The target is a bacterial 5-hydroxyisourate hydrolase.

Target sequence: MSGKLSTHVLDTVHGCPARNMQIDLWAIADDGRKNLLKTLYTNQDGRTDELLLNETEIKAGIYEICFYVSDYFANCGAVLPEPNFLTTVPVRFGIANGSDRYHVPLLVSPWAYSTYRGS

Starting binder sequence: RSYEEVMERLMEYFIENKDEFSPSELRMEMEFIAEQYLNRGDAVSDEEFRERVYRAFEELIRRIENQ

Predicted complex (target, then binder):
Amino acid sequence: MSGKLSTHVLDTVHGCPARNMQIDLWAIADDGRKNLLKTLYTNQDGRTDELLLNETEIKAGIYEICFYVSDYFANCGAVLPEPNFLTTVPVRFGIANGSDRYHVPLLVSPWAYSTYRGS
Amino acid sequence: RSYEEVMERLMEYFIENKDEFSPSELRMEMEFIAEQYLNRGDAVSDEEFRERVYRAFEELIRRIENQ
Repeated sequence: MSGKLSTHVLDTVHGCPARNMQIDLWAIADDGRKNLLKTLYTNQDGRTDELLLNETEIKAGIYEICFYVSDYFANCGAVLPEPNFLTTVPVRFGIANGSDRYHVPLLVSPWAYSTYRGS
Repeated sequence: RSYEEVMERLMEYFIENKDEFSPSELRMEMEFIAEQYLNRGDAVSDEEFRERVYRAFEELIRRIENQ
């Protein structure tokens, strides 16, 4: 079994991995209730030292990764309007098979982001 | 920090980490970066900006394919 959920975050303003960004992982119940599973921070490579879901944790379901973008850029010293255009970036997605690998990266600036299912 | 400096840093990062990205993912990421800089404007014309971004994108693909 090789199922896992991972991410990485790139800061497209500074041209570098986004270090020390807060990431919350939520499980979404059938009725829409959100249950916090983990809070992690990106490391110097823009990844998390602990997988968002490892092979014993991953299972089929609906999830949401919430990236704390405005706090990250504020900590980098960015001077941006209040409120920031992007505050947090929620990415909701499905895991259909807990035996599969899921990678959900974020490329982000204060004004735009891109995400997708990576390889 | 200038557009050229940022693009060079990102290009070096992608080359150093090529095994963590598929070529199509790298293309999407470079296009996203280019669009952000075009939408923000900078000190050069839009046409010159696009041409420089296109050449950097071609060079990234070339360097990755030749490694």

Nothing here is measured in a laboratory: all structures and effects on binding are computed predictions.

## V6E and R9T

The binder's V6 grazes target T12, V13 and G15, while its R9 hydrogen-bonds to the backbone of target H14 and rests on G15. Does binding survive V6E and R9T intact?

No, it is predicted to weaken, so the starting design remains the reference, the best design so far. The candidate cannot be placed reliably on the target. Threonine may be too short to replace arginine's hydrogen bond, though either mutation could be responsible.

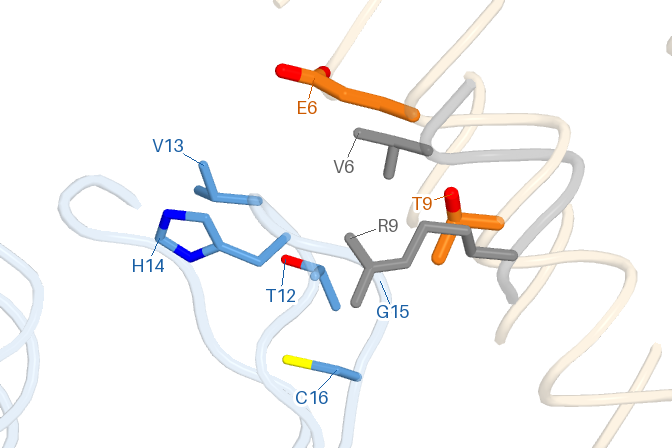
V6E and R9T near target T12 to C16, with old side chains gray, new ones orange and target residues blue. Here and below, any dashes link polar atoms that lie close in one sampled model; a bond that most other predictions lack is treated as absent in the text.

## S22L and F32Y

Binder S22 brushes target S119, and F32, in the binder's second helix, lies against target T12, L107, A112, Y113 and S114. Should S22L with F32Y be avoided?

Yes, predicted binding drops. No dependable bound structure emerges. A hydroxyl may be hard to bury near target L107, or leucine may crowd the binder's loop.

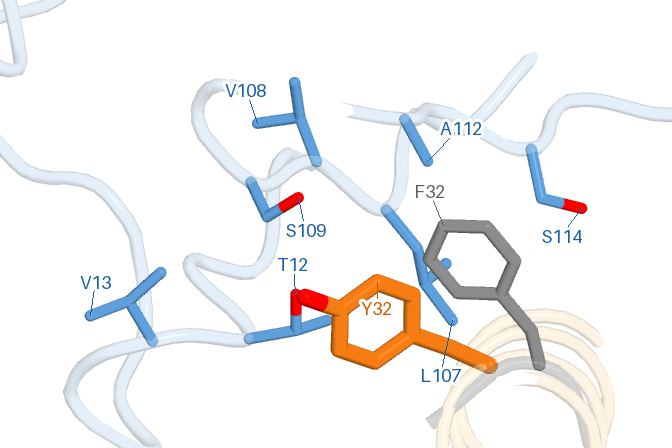
F32Y, overlaid on the reference pose, near target T12, L107, A112 and S114.

## E20I and R40W

Binder E20 forms a salt bridge with target R47, and binder R40 leans on target W111. Should E20I and R40W go into the affinity-maturation round?

No, together they seem to undermine modelled binding. Their new contacts are uncertain, but isoleucine cannot pair with arginine's charge, which may account for part of the loss.

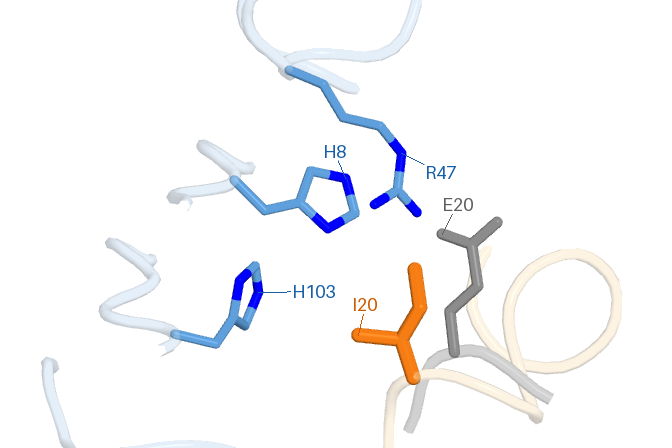
E20I beside target H8 and R47.

## F14Y

F14, in the binder's first helix, sits against target L10. Does binding survive F14Y intact?

Yes, and it is predicted to improve, making this candidate the reference. The tyrosine only skims target L10 and L107, while binder F21 loses touch with target H8 and binder F32 with target T12. These contacts do not explain the gain.

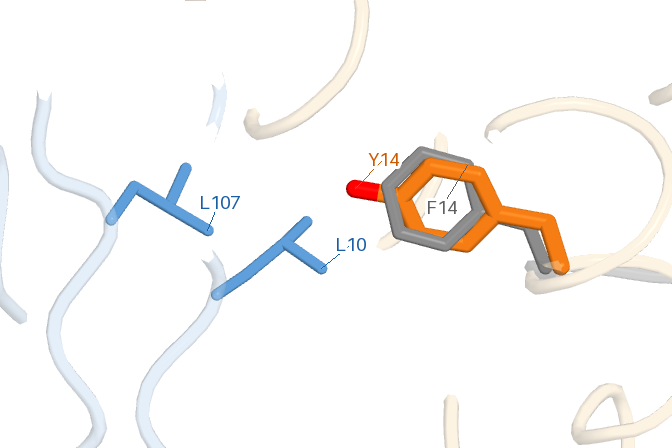
F14Y beside target L10 and L107.

## E25S

E25, in the binder's second helix, touches target Y116 and hydrogen-bonds to both the backbone and side chain of target S119. Should E25S be avoided?

Yes, computed binding falls. Serine still meets Y116 but loses the bonds to S119, suggesting that a small hydroxyl cannot replace a carboxylate in holding the end of the target chain.

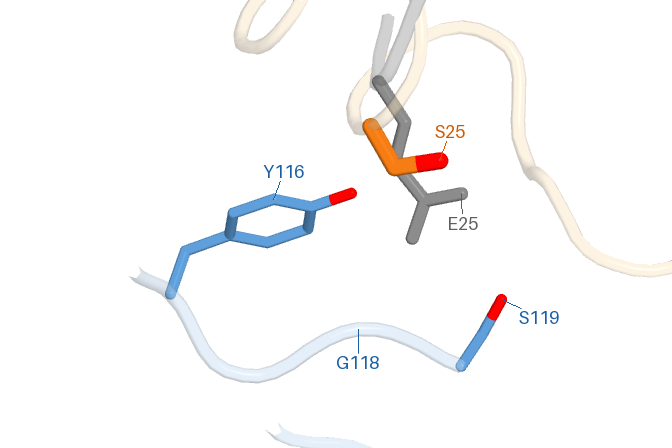
E25S near target Y116, G118 and S119.

## R9H and E25Y

Binder R9 engages target H14 and G15, and binder E25 engages target Y116 and S119. Do R9H and E25Y belong in affinity maturation?

No, the pair is expected to undermine binding severely. No trustworthy arrangement of the complex is found. Replacing both flexible, charged side chains with rings plausibly breaks hydrogen bonds on both helices at once.

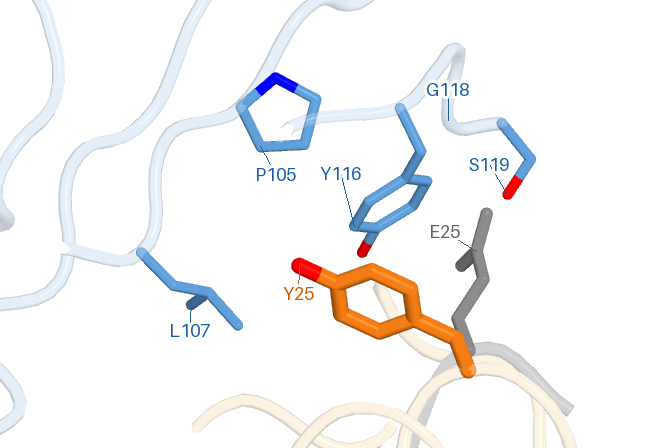
E25Y, overlaid on the reference pose, near target P105, L107, Y116 and S119.

## L10E and Y13L

The binder's L10 covers target G15, and its Y13 hydrogen-bonds to target H8 while nestling against target H8, L10 and P17. Does binding withstand L10E and Y13L?

No, it weakens sharply in the prediction. Where this candidate sits is unclear. Glutamate puts a charge at a nonpolar contact, and leucine lacks tyrosine's ring and hydroxyl, so both could contribute.

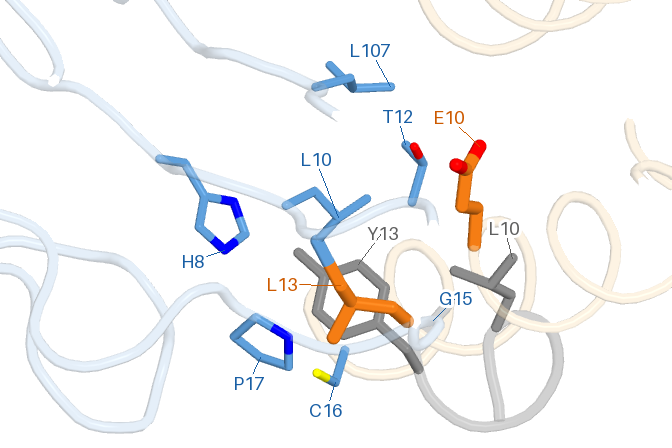
L10E and Y13L near target H8, L10, G15 and P17.

## I33A

I33, in the binder's second helix, contacts target T12. Is I33A a mutation to avoid?

Yes, modelled binding declines. Alanine still touches T12, but binder Q36 loses its hydrogen bond to that residue, and binder V6 leaves target V13 and H14. Isoleucine's bulk may help position its neighbours.

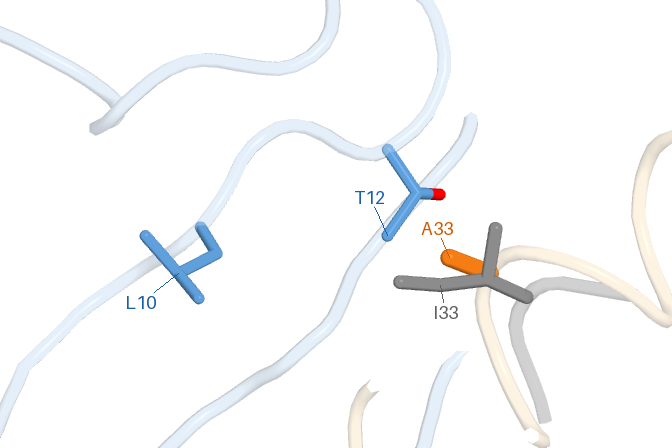
I33A beside target L10 and T12.

## Y13S

Binder Y13 lays its ring against target H8, L10 and P17 and hydrogen-bonds to H8. Should Y13S go forward to affinity maturation?

No, predicted binding suffers greatly. The candidate has no well-defined position on the target. Serine keeps a hydroxyl, so the ring probably matters, both as a packing surface and as a spacer that carries the hydroxyl to its partner.

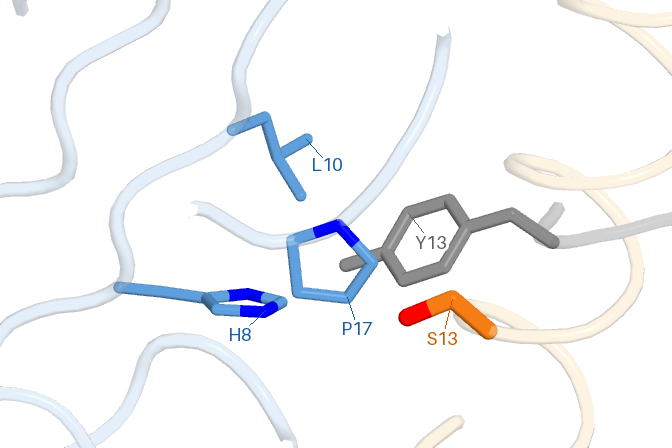
Y13S near target H8, L10 and P17.

## E25D

Binder E25 rests on target Y116 and hydrogen-bonds to target S119. Does binding come through E25D intact?

Yes, and it is computed to strengthen, so E25D joins F14Y in the reference. Aspartate keeps those contacts and adds target G118. Nearby, binder E20 meets target R47, binder F21 meets target H8, and binder S22 hydrogen-bonds to S119, although binder V6 and Q36 give up some contacts. Being one carbon shorter, the acid may draw the binder's loop closer to the target.

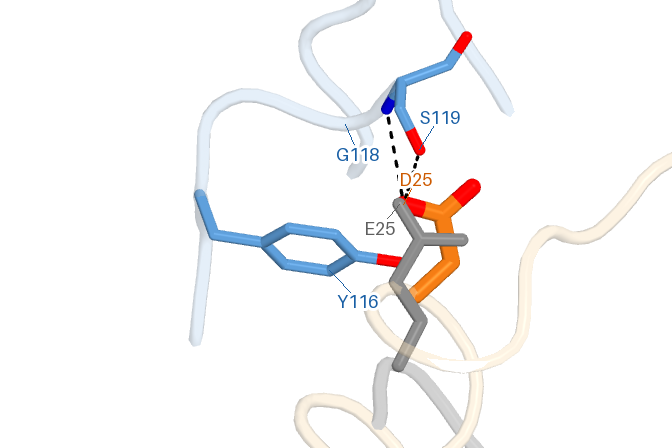
E25D near target Y116, G118 and S119.

## D25E and N39L

Binder D25 contacts target Y116, G118 and S119, whereas binder N39, in a loop, has no lasting target partner. Should D25E with N39L be avoided?

Yes, binding is expected to drop. Leucine finds no partner either. Glutamate keeps the bonds to S119 but leaves G118, and the hydrogen bonds from binder S22 to S119 and binder E29 to target H8 disappear. The longer acid is the likelier cause, though this pair cannot establish that.

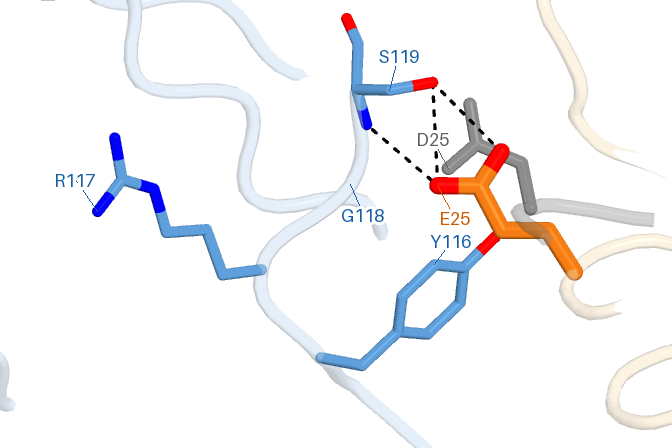
D25E alongside target Y116 to S119.

## Q36L

Q36, in the binder's second helix, hydrogen-bonds to target T12. Does Q36L merit a place in affinity maturation?

No, it appears to reduce predicted binding. Leucine settles against target T12 and A112, but its side chain cannot hydrogen-bond. The added nonpolar contact apparently does not repay the loss of the amide.

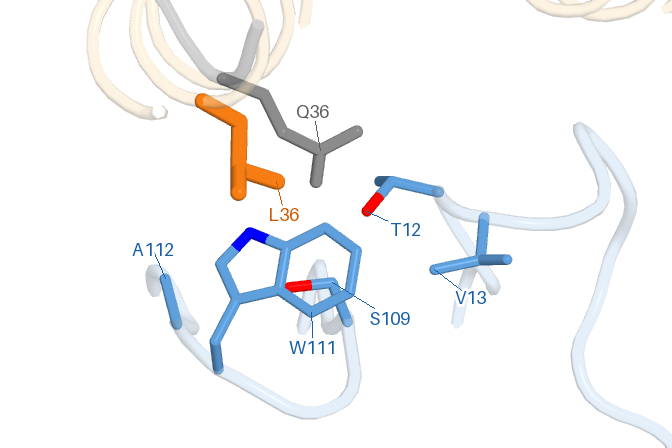
Q36L near target T12, S109, W111 and A112.

## I33F

In the current reference, binder I33 lies against target L107. Does binding survive I33F intact?

No, it is modelled as weaker. Phenylalanine contacts target T12 instead. Despite gains by binder Y13 and L38, the hydrogen bonds from binder Q36 to T12 and binder E29 to target H8 are lost. Since alanine also costs the Q36 bond, this position seems to suit an intermediate size.

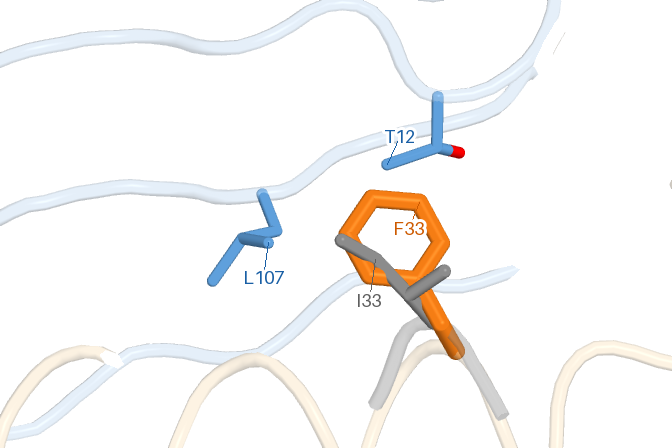
I33F beside target T12 and L107.

## D25L

Binder D25 touches target Y116 and G118 and hydrogen-bonds to target S119. Should D25L be left out?

Yes, computed binding drops steeply. There is no reliable complex to inspect. Leucine branches like aspartate but is nonpolar, which suggests that the carboxylate's chemistry matters here as well as its reach.

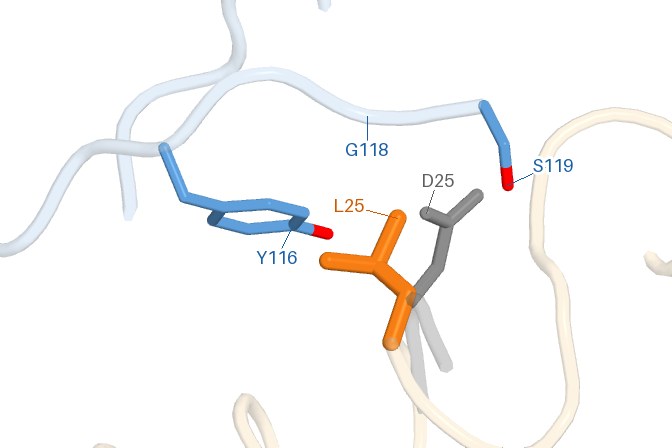
D25L, overlaid on the reference pose, near target Y116, G118 and S119.

## E29S

E29, in the binder's second helix, hydrogen-bonds to target H8 and Y116 and lies along target L107 and Y116. Should E29S enter the affinity-maturation round?

No, it is predicted to damage binding badly. Serine makes only glancing contact with target L10 and L107, and binder E20 and D25 lose packing. Binder Y13 and D25 pick up hydrogen bonds to H8 and Y116 respectively, but these apparently cannot replace glutamate's long, polar reach.

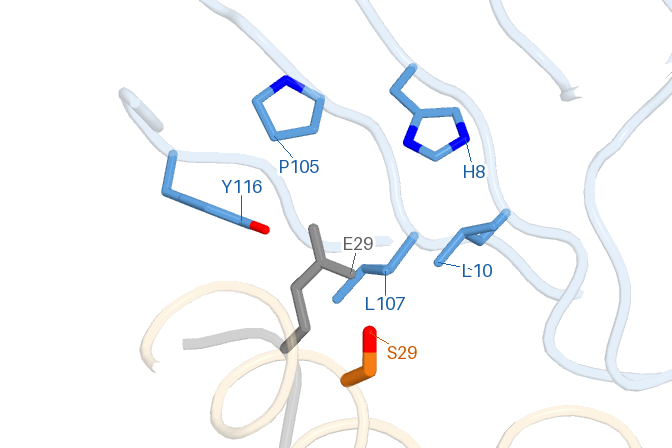
E29S near target H8, L10, L107 and Y116.

## V6W

V6, in the binder's first helix, only brushes target T12, V13 and G15. Does binding hold up under V6W?

No, predicted binding weakens. Tryptophan presses on T12 and hydrogen-bonds to the backbone of T12 and V13. Among shifts farther away, binder D25 leaves target G118 and binder E29 loses its bond to target H8. The large ring may alter how the binder sits, but the contacts give no clear explanation.

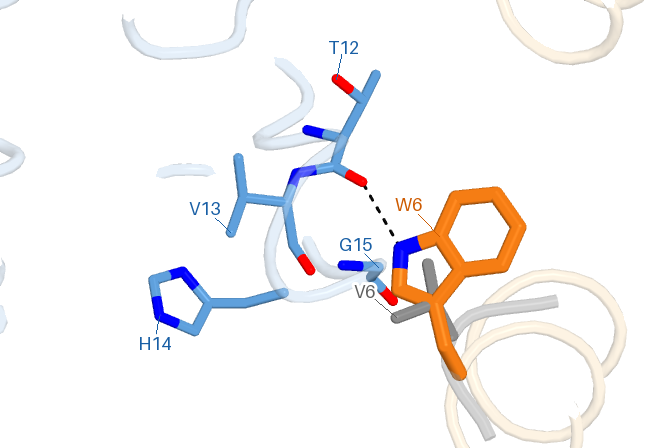
V6W alongside target T12 to G15.

## R1P and F32A

R1, at the binder's tip, grazes target V13 and H14, and binder F32 now rests on target S114. Should R1P with F32A be avoided?

No, the pair boosts predicted binding, and both mutations enter the reference. Proline sits against V13 and alanine against target L107. Binder Y13 gains packing and a hydrogen bond with target H8 as binder E29 loses its bond there. Binder D25 trades its packing for a backbone hydrogen bond to target Y116. Alanine may let the second helix settle closer, and proline may stiffen the tip, but neither is tested alone.

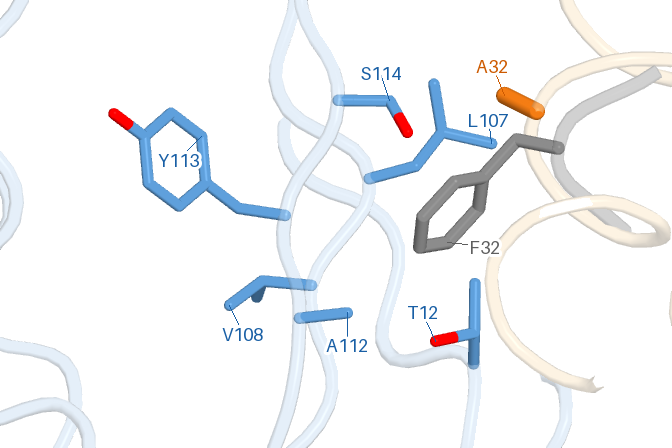
F32A near target T12, L107, A112 and S114.

## D25E

Binder D25 hydrogen-bonds to target S119 and, through its own backbone, to target Y116. Should D25E by itself go into affinity maturation?

No, it seems to erode modelled binding. Glutamate retains the bonds to S119 but not to Y116, and binder P1, V6 and F21 lose contacts. With charge unchanged, the extra length probably shifts the binder's seating.

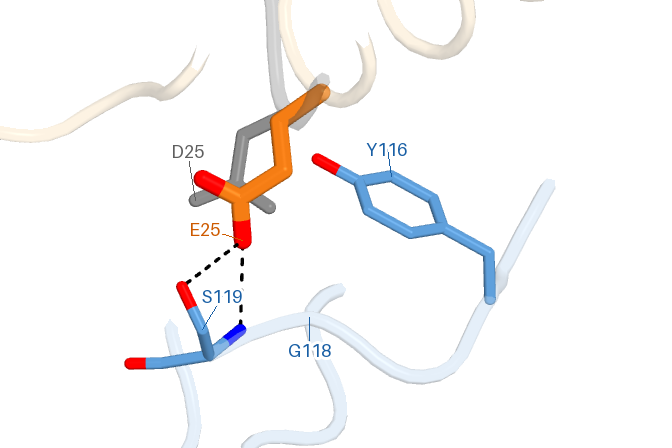
D25E near target Y116, G118 and S119.

## F21M and S22D

In the loop between the binder's first two helices, F21 leans on target H8 and S22 hydrogen-bonds to target S119. Does binding survive F21M and S22D intact?

No, it is predicted to weaken greatly. Methionine makes no stable target contact, and aspartate touches S119 without the hydrogen bond. Binder P1, V6 and E20 also lose contacts, while binder L10 and D25 gain some. Losing the ring or placing another acid near binder D25 could each unsettle the loop.

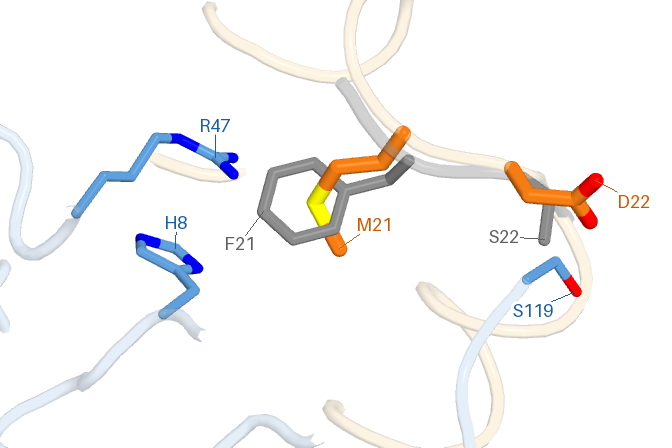
F21M and S22D near target H8, R47 and S119.

## Which design comes out ahead?

The best design carries R1P, F14Y, E25D and F32A. It is predicted to bind far better than the starting binder, and its interface is modelled with confidence.

Final binder sequence: PSYEEVMERLMEYYIENKDEFSPSDLRMEMEAIAEQYLNRGDAVSDEEFRERVYRAFEELIRRIENQ

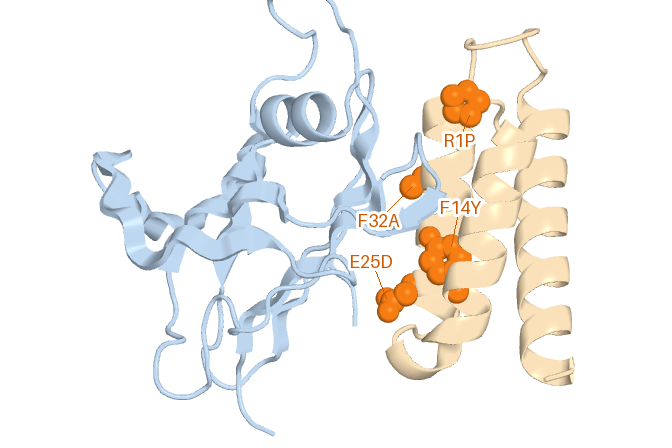
The final complex, with the target pale blue, the binder pale orange and the side chains that differ from the start as orange spheres.

## What does this target want from a binder?

The predictions point most strongly to three binder positions. They favor tyrosine at 13, covering target H8, L10 and P17 and, in the final design, hydrogen-bonding to target H8 and D45. They favor a short acid, aspartate, at 25 to hold target S119, and a long one, glutamate, at 29 to reach target L107 and Y116.

Around these, they prefer tyrosine at binder position 14, mid-sized nonpolar isoleucine at 33, and glutamine at 36 for its bond to target T12. Binder P1 and A32 are favored as a pair. Support for keeping binder R9, L10, E20, F21, S22 and R40 likewise comes only from paired mutations.

The predictions argue against shrinking binder positions 13 or 29 to serine, lengthening or removing the acid at 25, replacing the hydrogen-bonding side chain at 36 with leucine, and placing large rings at 6 or 33, even where those add contacts.